Student: The target is a MarR family transcriptional regulator from Burkholderiaceae, possibly just one domain of it: MDDFFSARTGHRVSETQQDSFHTMPVSELSAKQQMVMDCFDSPETLLAREDISARTNLKLSSVCGRARELLDAERLAKRGTRKCTATGKSQELLGLPVA

The starting nanobody is: QVQLVESGGGVVQTGDSLMLSCTVSGHTSSVKSVGWFRQTPRKQREFVAAINWVTGKPIYGNSVKGRFTVSRDNAKNMVYLRMNSLKPEDTAVYFCAVDLKRWYLTGEPERYDYWGQGTQVTVSS

Structure prediction before any mutation:
Amino acid sequence: MDDFFSARTGHRVSETQQDSFHTMPVSELSAKQQMVMDCFDSPETLLAREDISARTNLKLSSVCGRARELLDAERLAKRGTRKCTATGKSQELLGLPVA
Amino acid sequence: QVQLVESGGGVVQTGDSLMLSCTVSGHTSSVKSVGWFRQTPRKQREFVAAINWVTGKPIYGNSVKGRFTVSRDNAKNMVYLRMNSLKPEDTAVYFCAVDLKRWYLTGEPERYDYWGQGTQVTVSS
Repeated sequence: MDDFFSARTGHRVSETQQDSFHTMPVSELSAKQQMVMDCFDSPETLLAREDISARTNLKLSSVCGRARELLDAERLAKRGTRKCTATGKSQELLGLPVA
Repeated sequence: QVQLVESGGGVVQTGDSLMLSCTVSGHTSSVKSVGWFRQTPRKQREFVAAINWVTGKPIYGNSVKGRFTVSRDNAKNMVYLRMNSLKPEDTAVYFCAVDLKRWYLTGEPERYDYWGQGTQVTVSS
């Protein structure tokens, strides 16, 4: 799925959004956002961005961009940390928002 | 198989509040989320709100954010749509629907598996 822009840089505009082209409802997700969200297959699923990259085969930079968008829209939430045993560094975990 | 029944529709005045109910029955253990949609005769169904069946976390369509609240009563298998500050533009048939497949919320009607019959809301000037 190509990135969606209104710019003249050669990015493809999706025909499936023709009726709502000028306003994307908060409820609609881009294809890459949907790929990210599909990783969360239960309310208990917690994934680092690296886990999402591995599952989706999206570049980590693409996952980070989608995750920022989804966090800002409150479609995902930060729900803890996990220590990466290979690097010793904490990884932020994402999950579905809880009330 | 899941069955949905909406109730609470009616005729109200601009500025009034109204609460719709959606009773969810049947194989409710499969339900992941419940959405509210509305439709006028000339338009496609418009997304109103959705709520995660387990976590209770909602999302809202842009036209109703700040005015409408969706909630769930776990004991009664009911979902509510409280509509405040109603406007004539809110006049529509309101439907509830269930998503059995994915845990994340969506406003896309094609993602919903079962639909209620709808309840009419009419907001007079």

Tutor: All the structures and outcomes here are computed predictions, judged at the binding interface, rather than measurements.

Student: Numbering each chain sequentially, with the starting nanobody as the reference, imagine a candidate with Y104N, L105I and G107R in CDR3. How does its predicted affinity compare?

Tutor: It is predicted to be lower. Neither version has a reliably modelled position on the target, so contacts cannot explain the drop. The reference stays.

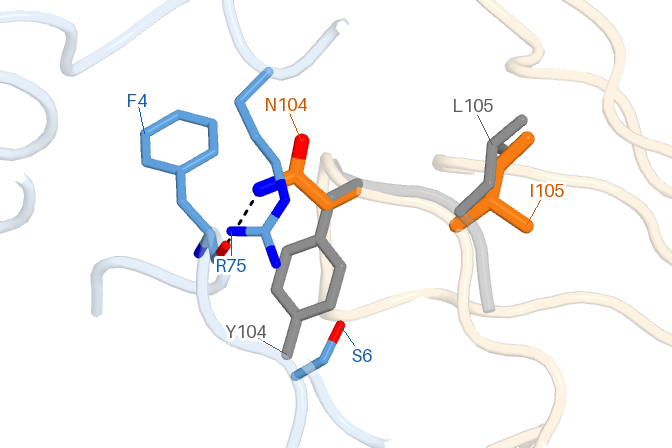
Y104N and L105I near target F4, S6 and R75, with the old binder laid onto the new pose; old side chains are gray, new ones orange and target residues blue. Each close-up shows one of several predicted models, with close polar atoms joined by dashes; the description keeps to bonds found in a majority of the models.

Student: What is the verdict on I59E in CDR2 with Y104I and G107Y: tighter, looser or the same?

Tutor: Looser, by prediction. The set adds a negative charge, moves an aromatic ring along CDR3 and removes a flexible glycine, but the placement is too uncertain to say which matters.

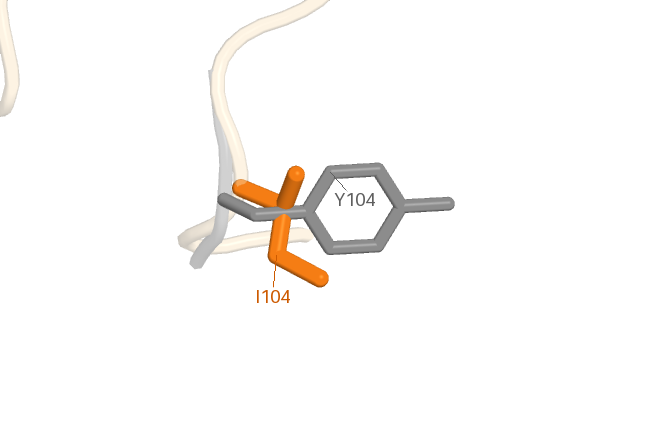
Y104I, with the old binder laid onto the new pose and no target residue close enough to draw.

Student: With E108S in CDR3, would predicted binding suffer?

Tutor: No, it is expected to hold steady. Removing this negative charge leaves the placement unresolved, and the reference is unchanged.

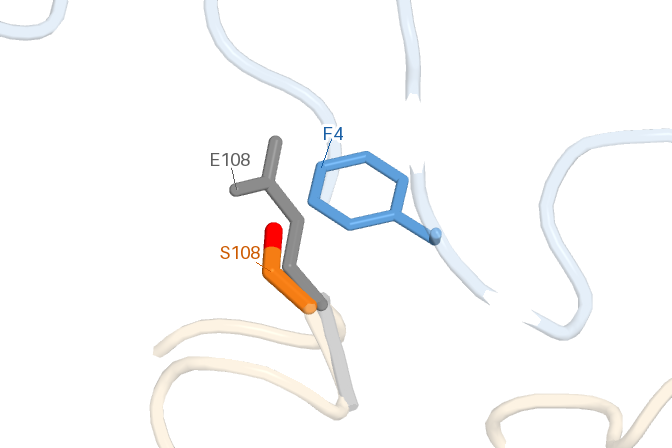
E108S near target F4, with the old binder laid onto the new pose.

Student: Suppose E108S comes with R102G and W103F. How does affinity compare?

Tutor: The computed affinity is lower. Since E108S alone is about neutral, suspicion falls on losing the arginine or shrinking the tryptophan in CDR3, though there are no trustworthy contacts to check.

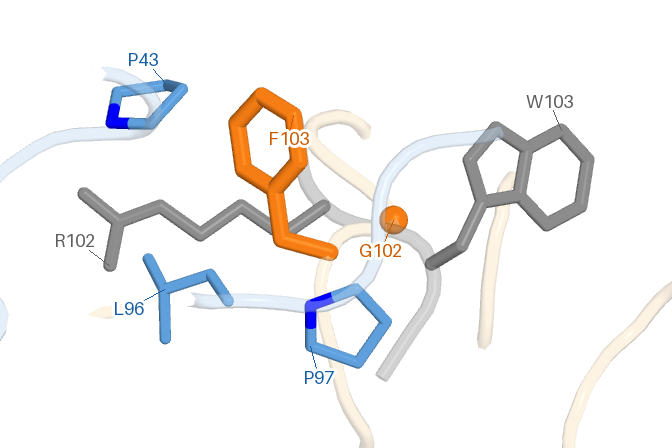
W103F and R102G near target P43, L96 and P97, with the old binder laid onto the new pose.

Student: Is I59V on its own tighter, looser or the same?

Tutor: It is modelled as looser. Valine is only one carbon shorter, which hints that size matters at this CDR2 position, but the pose remains uncertain.

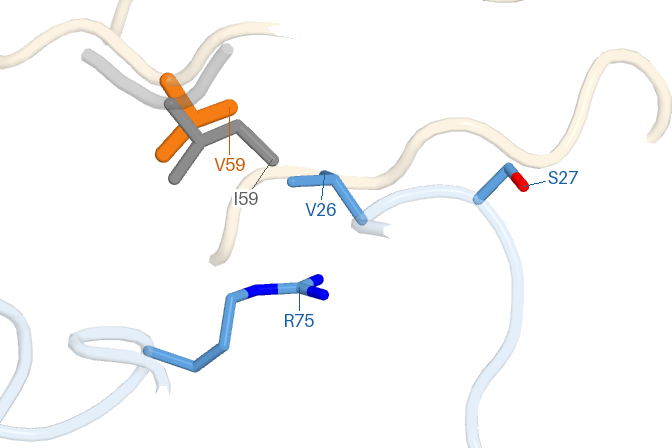
I59V with target V26, S27 and R75.

Student: Would N52D in CDR2 hurt binding?

Tutor: Yes, binding is predicted to suffer. Aspartate keeps the shape of asparagine and adds a negative charge. With no settled pose, the cause is unclear.

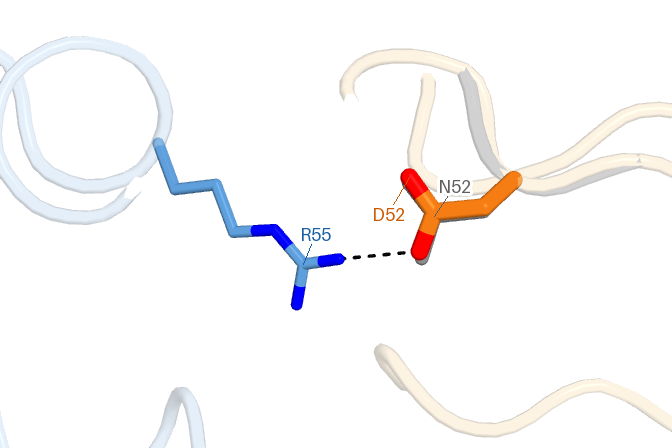
N52D near target R55, with the old binder laid onto the new pose.

Student: Picture a version differing only by Y104S and G107P. Where does its affinity fall?

Tutor: Below the reference, in the prediction. CDR3 loses a ring and gains a rigid proline, and either could be responsible. Again there is no dependable interface to inspect.

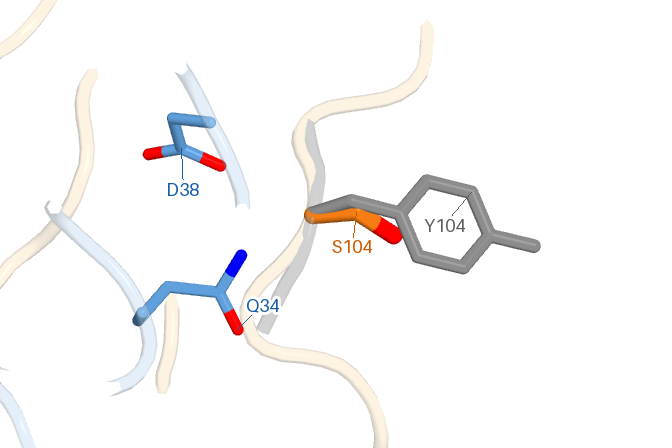
Y104S near target Q34 and D38, with the old binder laid onto the new pose.

Student: What is your call on T55S in CDR2 with Y104L and E108Y?

Tutor: Looser binding is expected. Leucine keeps binder position 104 hydrophobic, but this combination still finds no convincing placement, and its substitutions cannot be judged separately.

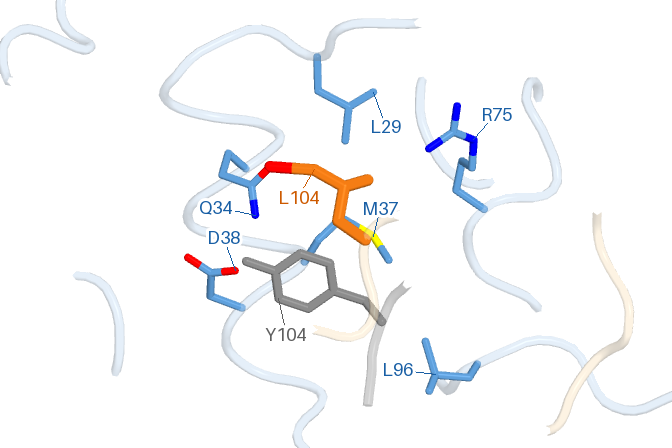
Y104L with target L29, Q34, M37, D38, R75 and L96.

Student: Would binding suffer with Y104N and E108D?

Tutor: Yes, according to the prediction, and the pose is still unsettled. Every candidate so far that removes the ring from binder position 104 does worse, though always alongside other substitutions.

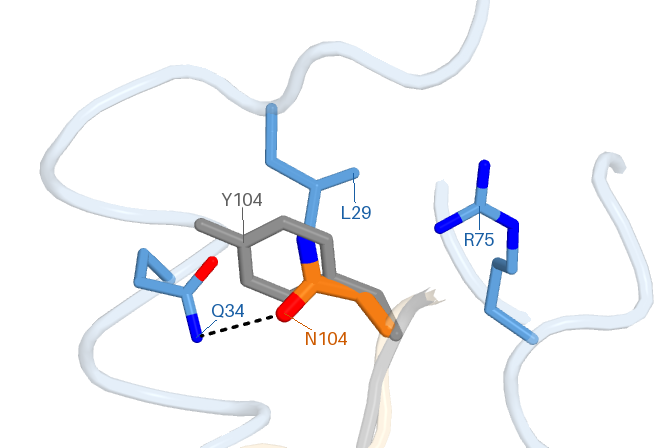
Y104N near target L29, Q34 and R75, with the old binder laid onto the new pose.

Student: If T55E is the only difference, how does affinity compare?

Tutor: Predicted affinity is lower. A short, branched side chain becomes a longer acidic one, and no reliable contacts show why that costs anything. The starting nanobody is still the reference.

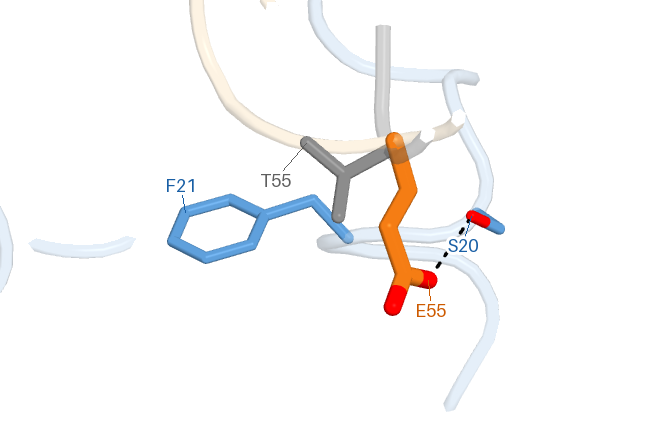
T55E near target S20 and F21, with the old binder laid onto the new pose.

Student: And T55I with E108K: tighter, looser or the same?

Tutor: Tighter, by prediction, and a credible pose emerges. The binder's I55 rests against target loop residues P43 and L96, nonpolar partners that suit isoleucine. Its K108 only grazes target S27, L29 and Q34, though reversing the charge could help near a surface that includes the acidic target D38. Neither substitution is tested alone, so they share the credit. Both carry forward into the new reference.

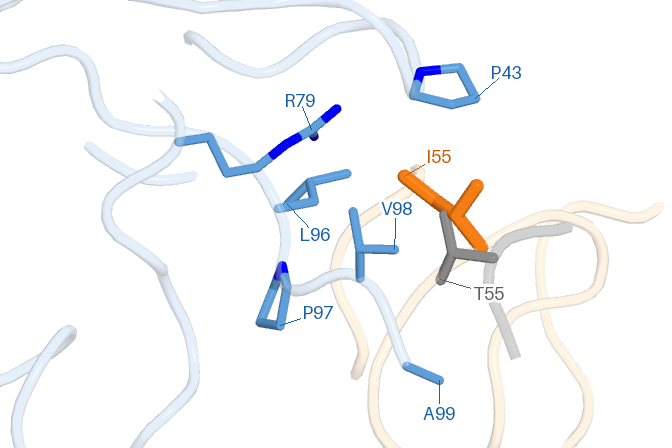
T55I with target P43, R79, L96, P97, V98 and A99.

Student: Would Y104W weaken binding relative to that reference?

Tutor: No, binding is predicted to improve. The binder's Y104 lies against target L29 and the helix residues M37 and D38, with a hydrogen bond to D38. W104 keeps all of that and also reaches target Q34. The larger ring system probably covers more of the helix face while still offering a hydrogen bond donor. This gain belongs to one substitution, and W104 joins the reference.

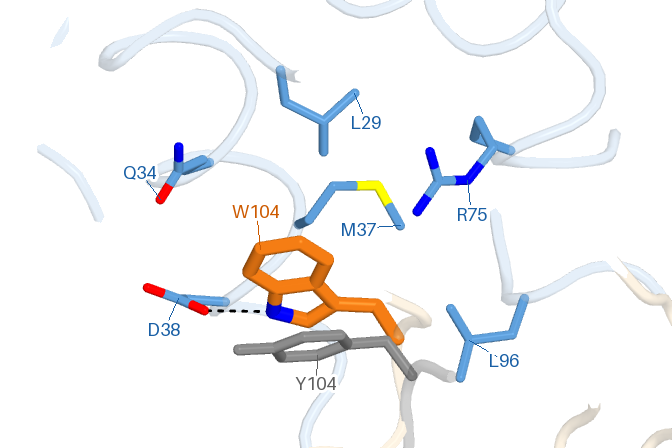
Y104W with target L29, Q34, M37, D38, R75 and L96.

Student: Imagine adding I55R, R102K and G107F. What happens to affinity?

Tutor: It is predicted to be far lower, and the pose becomes unreliable. In the reference, the binder's I55 sits against target P43, L96 and V98, a poor neighborhood for a charge. Its R102 forms a salt bridge with target D38, which lysine may not reproduce with the same geometry. Its G107 brushes target S27, where a ring might not fit. Any of these could contribute, and none is kept.

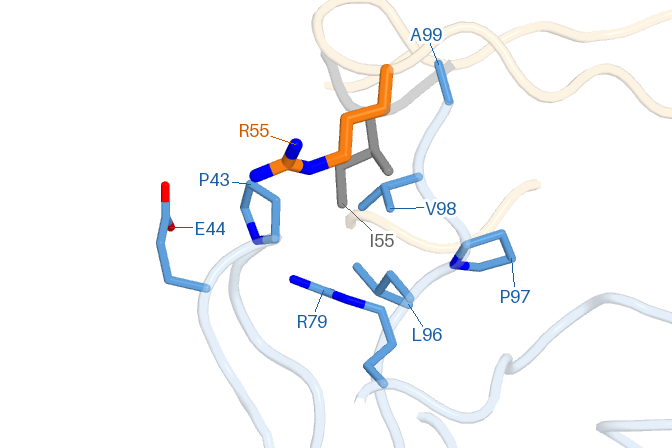
I55R with target P43, E44, R79, L96, P97, V98 and A99.

Student: What is the verdict on V54K, I55L and W104M?

Tutor: Much looser in the prediction, with no dependable pose left. The binder's V54 and I55 both lean on target P43, and the set puts a charge at one and changes the branching at the other. Methionine also lacks the flat face and side-chain donor that W104 presents to the target helix. Disturbing both patches at once is probably too much, so the reference stays.

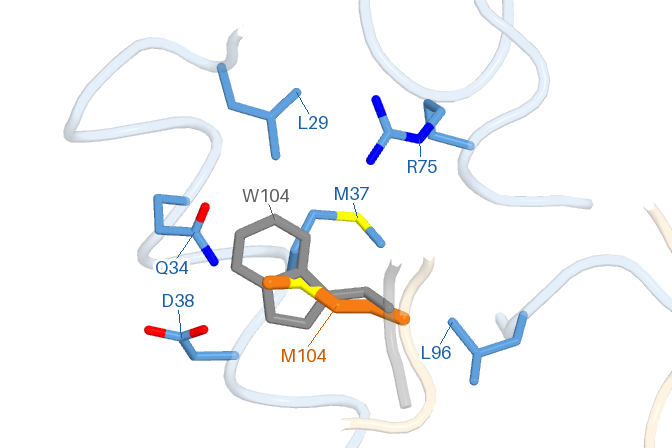
W104M with target L29, Q34, M37, D38, R75 and L96.

Student: Would binding suffer from I55P, L105A and T106S?

Tutor: Yes, it is expected to weaken. The pose shifts, and the binder's P55 merely skims target P97 and V98, where I55 nestles against P43, L96 and V98. Binder A105 keeps the backbone hydrogen bond that L105 makes to target R75, while S106 loses the light touch of T106 on target S27 and R75. The binder's N62 gains contact with target V26, apparently too little to make up for the losses. These substitutions are dropped.

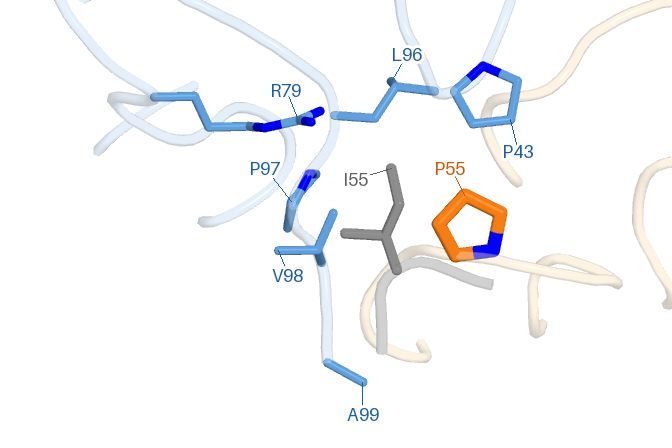
I55P with target P43, R79, L96, P97, V98 and A99.

Student: Take a version differing only by I59T. How does its affinity compare?

Tutor: The modelled affinity is lower, and the placement turns uncertain. The binder's I59 lies against target R75, whose side chain has a nonpolar stem. Threonine is shorter and more polar. Since valine also does worse in the starting nanobody, I infer that this spot favors isoleucine's full nonpolar reach. I59 stays.

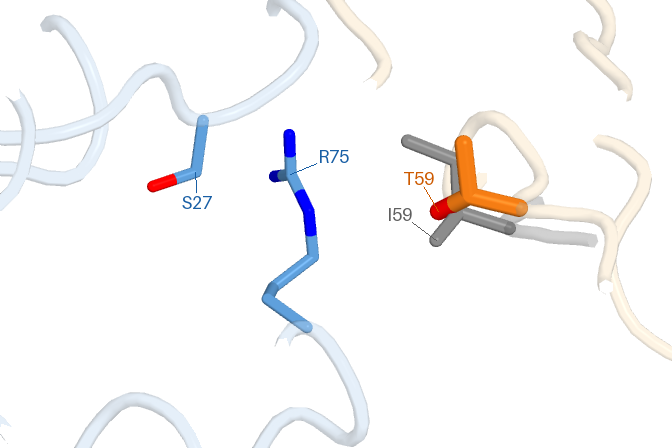
I59T with target S27 and R75.

Student: Tighter, looser or the same for I55T, K57G and L105I?

Tutor: Tighter, as computed, with a shift in pose. Back at threonine, binder position 55 gives up target L96 but keeps P43 and V98. It gains a hydrogen bond to the backbone of target P97 and a backbone-to-backbone one with target A99.

In CDR2, the binder's K57 had a salt bridge to target E74 and rested on P97, whereas G57 only brushes target P97, V98 and A99. The binder's framework residue K65 now pairs with E74 instead, and its K108 settles against target S27. Binder I105 retains the backbone hydrogen bond to target R75.

Removing the lysine side chain may let CDR2 approach the target's tail more closely, but no candidate isolates that effect. The starting nanobody also has T55, so threonine alone is not enough. All three substitutions enter the reference.

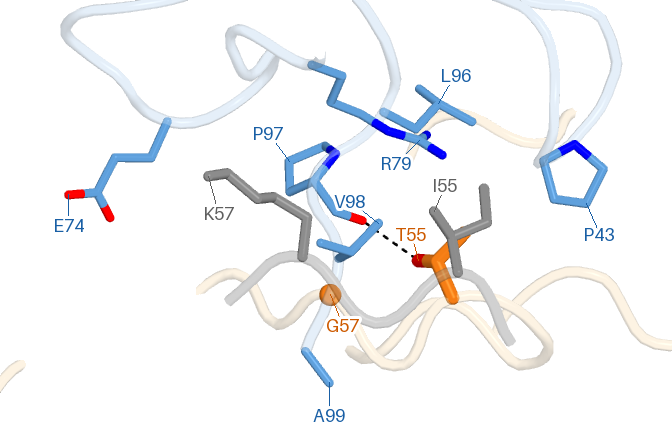
I55T and K57G with target P43, E74, R79, L96, P97, V98 and A99.

Student: Would T106R, K108S and R111L, all in CDR3, cost any binding?

Tutor: No, the prediction is stronger binding, though the contacts do not explain it. The binder's T106 grazes target V26 and R75, and R106 grazes only R75. Binder S108 touches target S27 more lightly than K108 does, and position 111 has no consistent target contact either way. The effect might come through loop shape or charge distribution. This candidate becomes the reference.

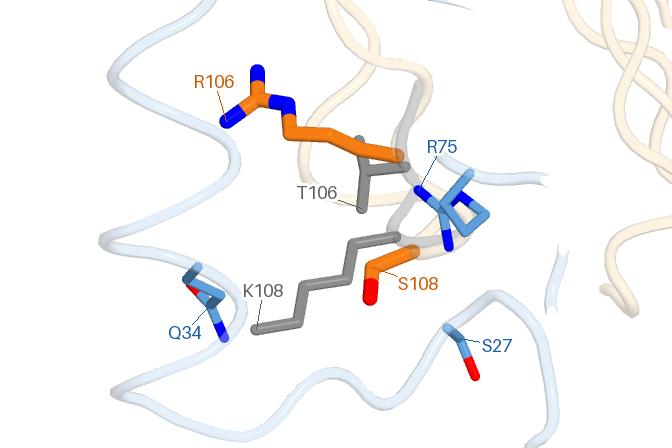
K108S and T106R with target S27, Q34 and R75.

Student: Imagine T55L, W104F and I105F on that background. How does affinity compare?

Tutor: Predicted affinity is far lower, and the pose is no longer credible. Leucine lacks the hydroxyl that the binder's T55 can offer the target's tail. Phenylalanine at 104 is smaller than tryptophan and has no side-chain donor for target D38. At 105, a bulky ring might disturb the backbone bond to target R75. The blame cannot be divided among them, and the reference stands.

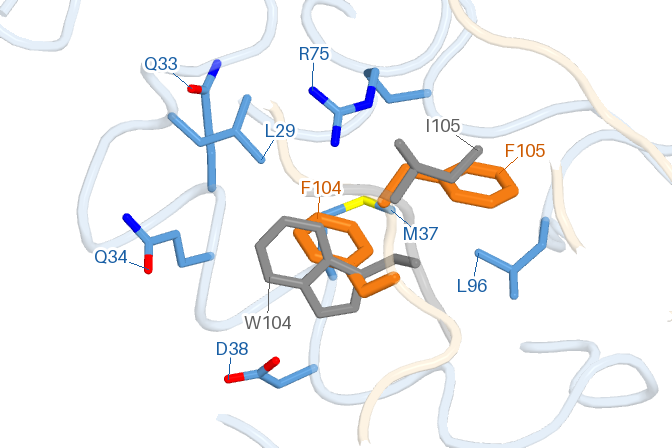
W104F and I105F near target L29, Q33, Q34, M37, D38, R75 and L96, with the variant laid onto the earlier design's pose.

Student: Which design comes out best overall?

Tutor: The one that adds T106R, K108S and R111L. Relative to the start it carries K57G, Y104W, L105I, T106R, E108S and R111L, and it is predicted to bind far better, with a confidently modelled interface: QVQLVESGGGVVQTGDSLMLSCTVSGHTSSVKSVGWFRQTPRKQREFVAAINWVTGGPIYGNSVKGRFTVSRDNAKNMVYLRMNSLKPEDTAVYFCAVDLKRWWIRGSPELYDYWGQGTQVTVSS

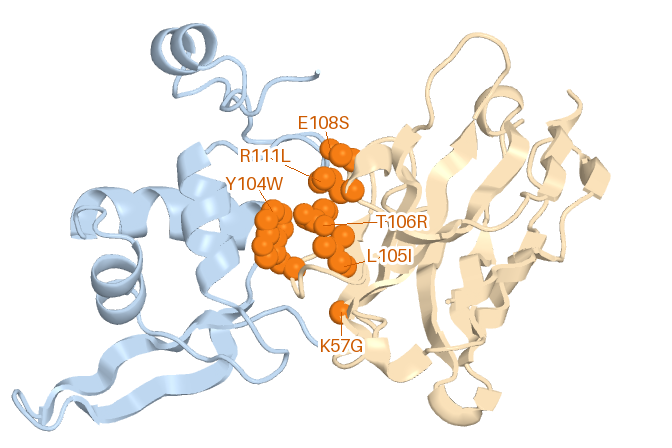
The whole final complex, with the target pale blue, the binder pale orange and side chains that differ from the start as orange spheres.

Student: So what does this target want from a binder?

Tutor: At the target helix bearing Q34, M37 and D38, together with nearby L29, the predictions favor a large aromatic that can donate a hydrogen bond. Tryptophan at binder position 104 is the clearest single gain. Beside it, the binder's R102 forms a salt bridge with target D38, and its W103 covers target D41, S42 and P43.

At target P43 and the tail from P97 to A99, they favor compact, branched side chains: binder V54, and isoleucine or threonine at 55. Threonine adds hydrogen bonds in the design that also has G57 and I105.

Around target V26 and R75, they favor nonpolar contact from the binder's I59, with framework F47 also against V26. A backbone hydrogen bond from binder position 105 holds target R75 and survives with leucine, isoleucine or alanine. Target E74 takes a lysine partner, which the binder supplies with K65. Binder positions 106, 108 and 111 touch the target lightly or not at all, so their preferences are less clear.

The predictions argue against shortening binder I59 or putting acids at 52 or 55. They also disfavor, though only in combinations, replacing R102, W103 or G107, putting anything smaller than tyrosine at 104, and using arginine, leucine or proline at 55.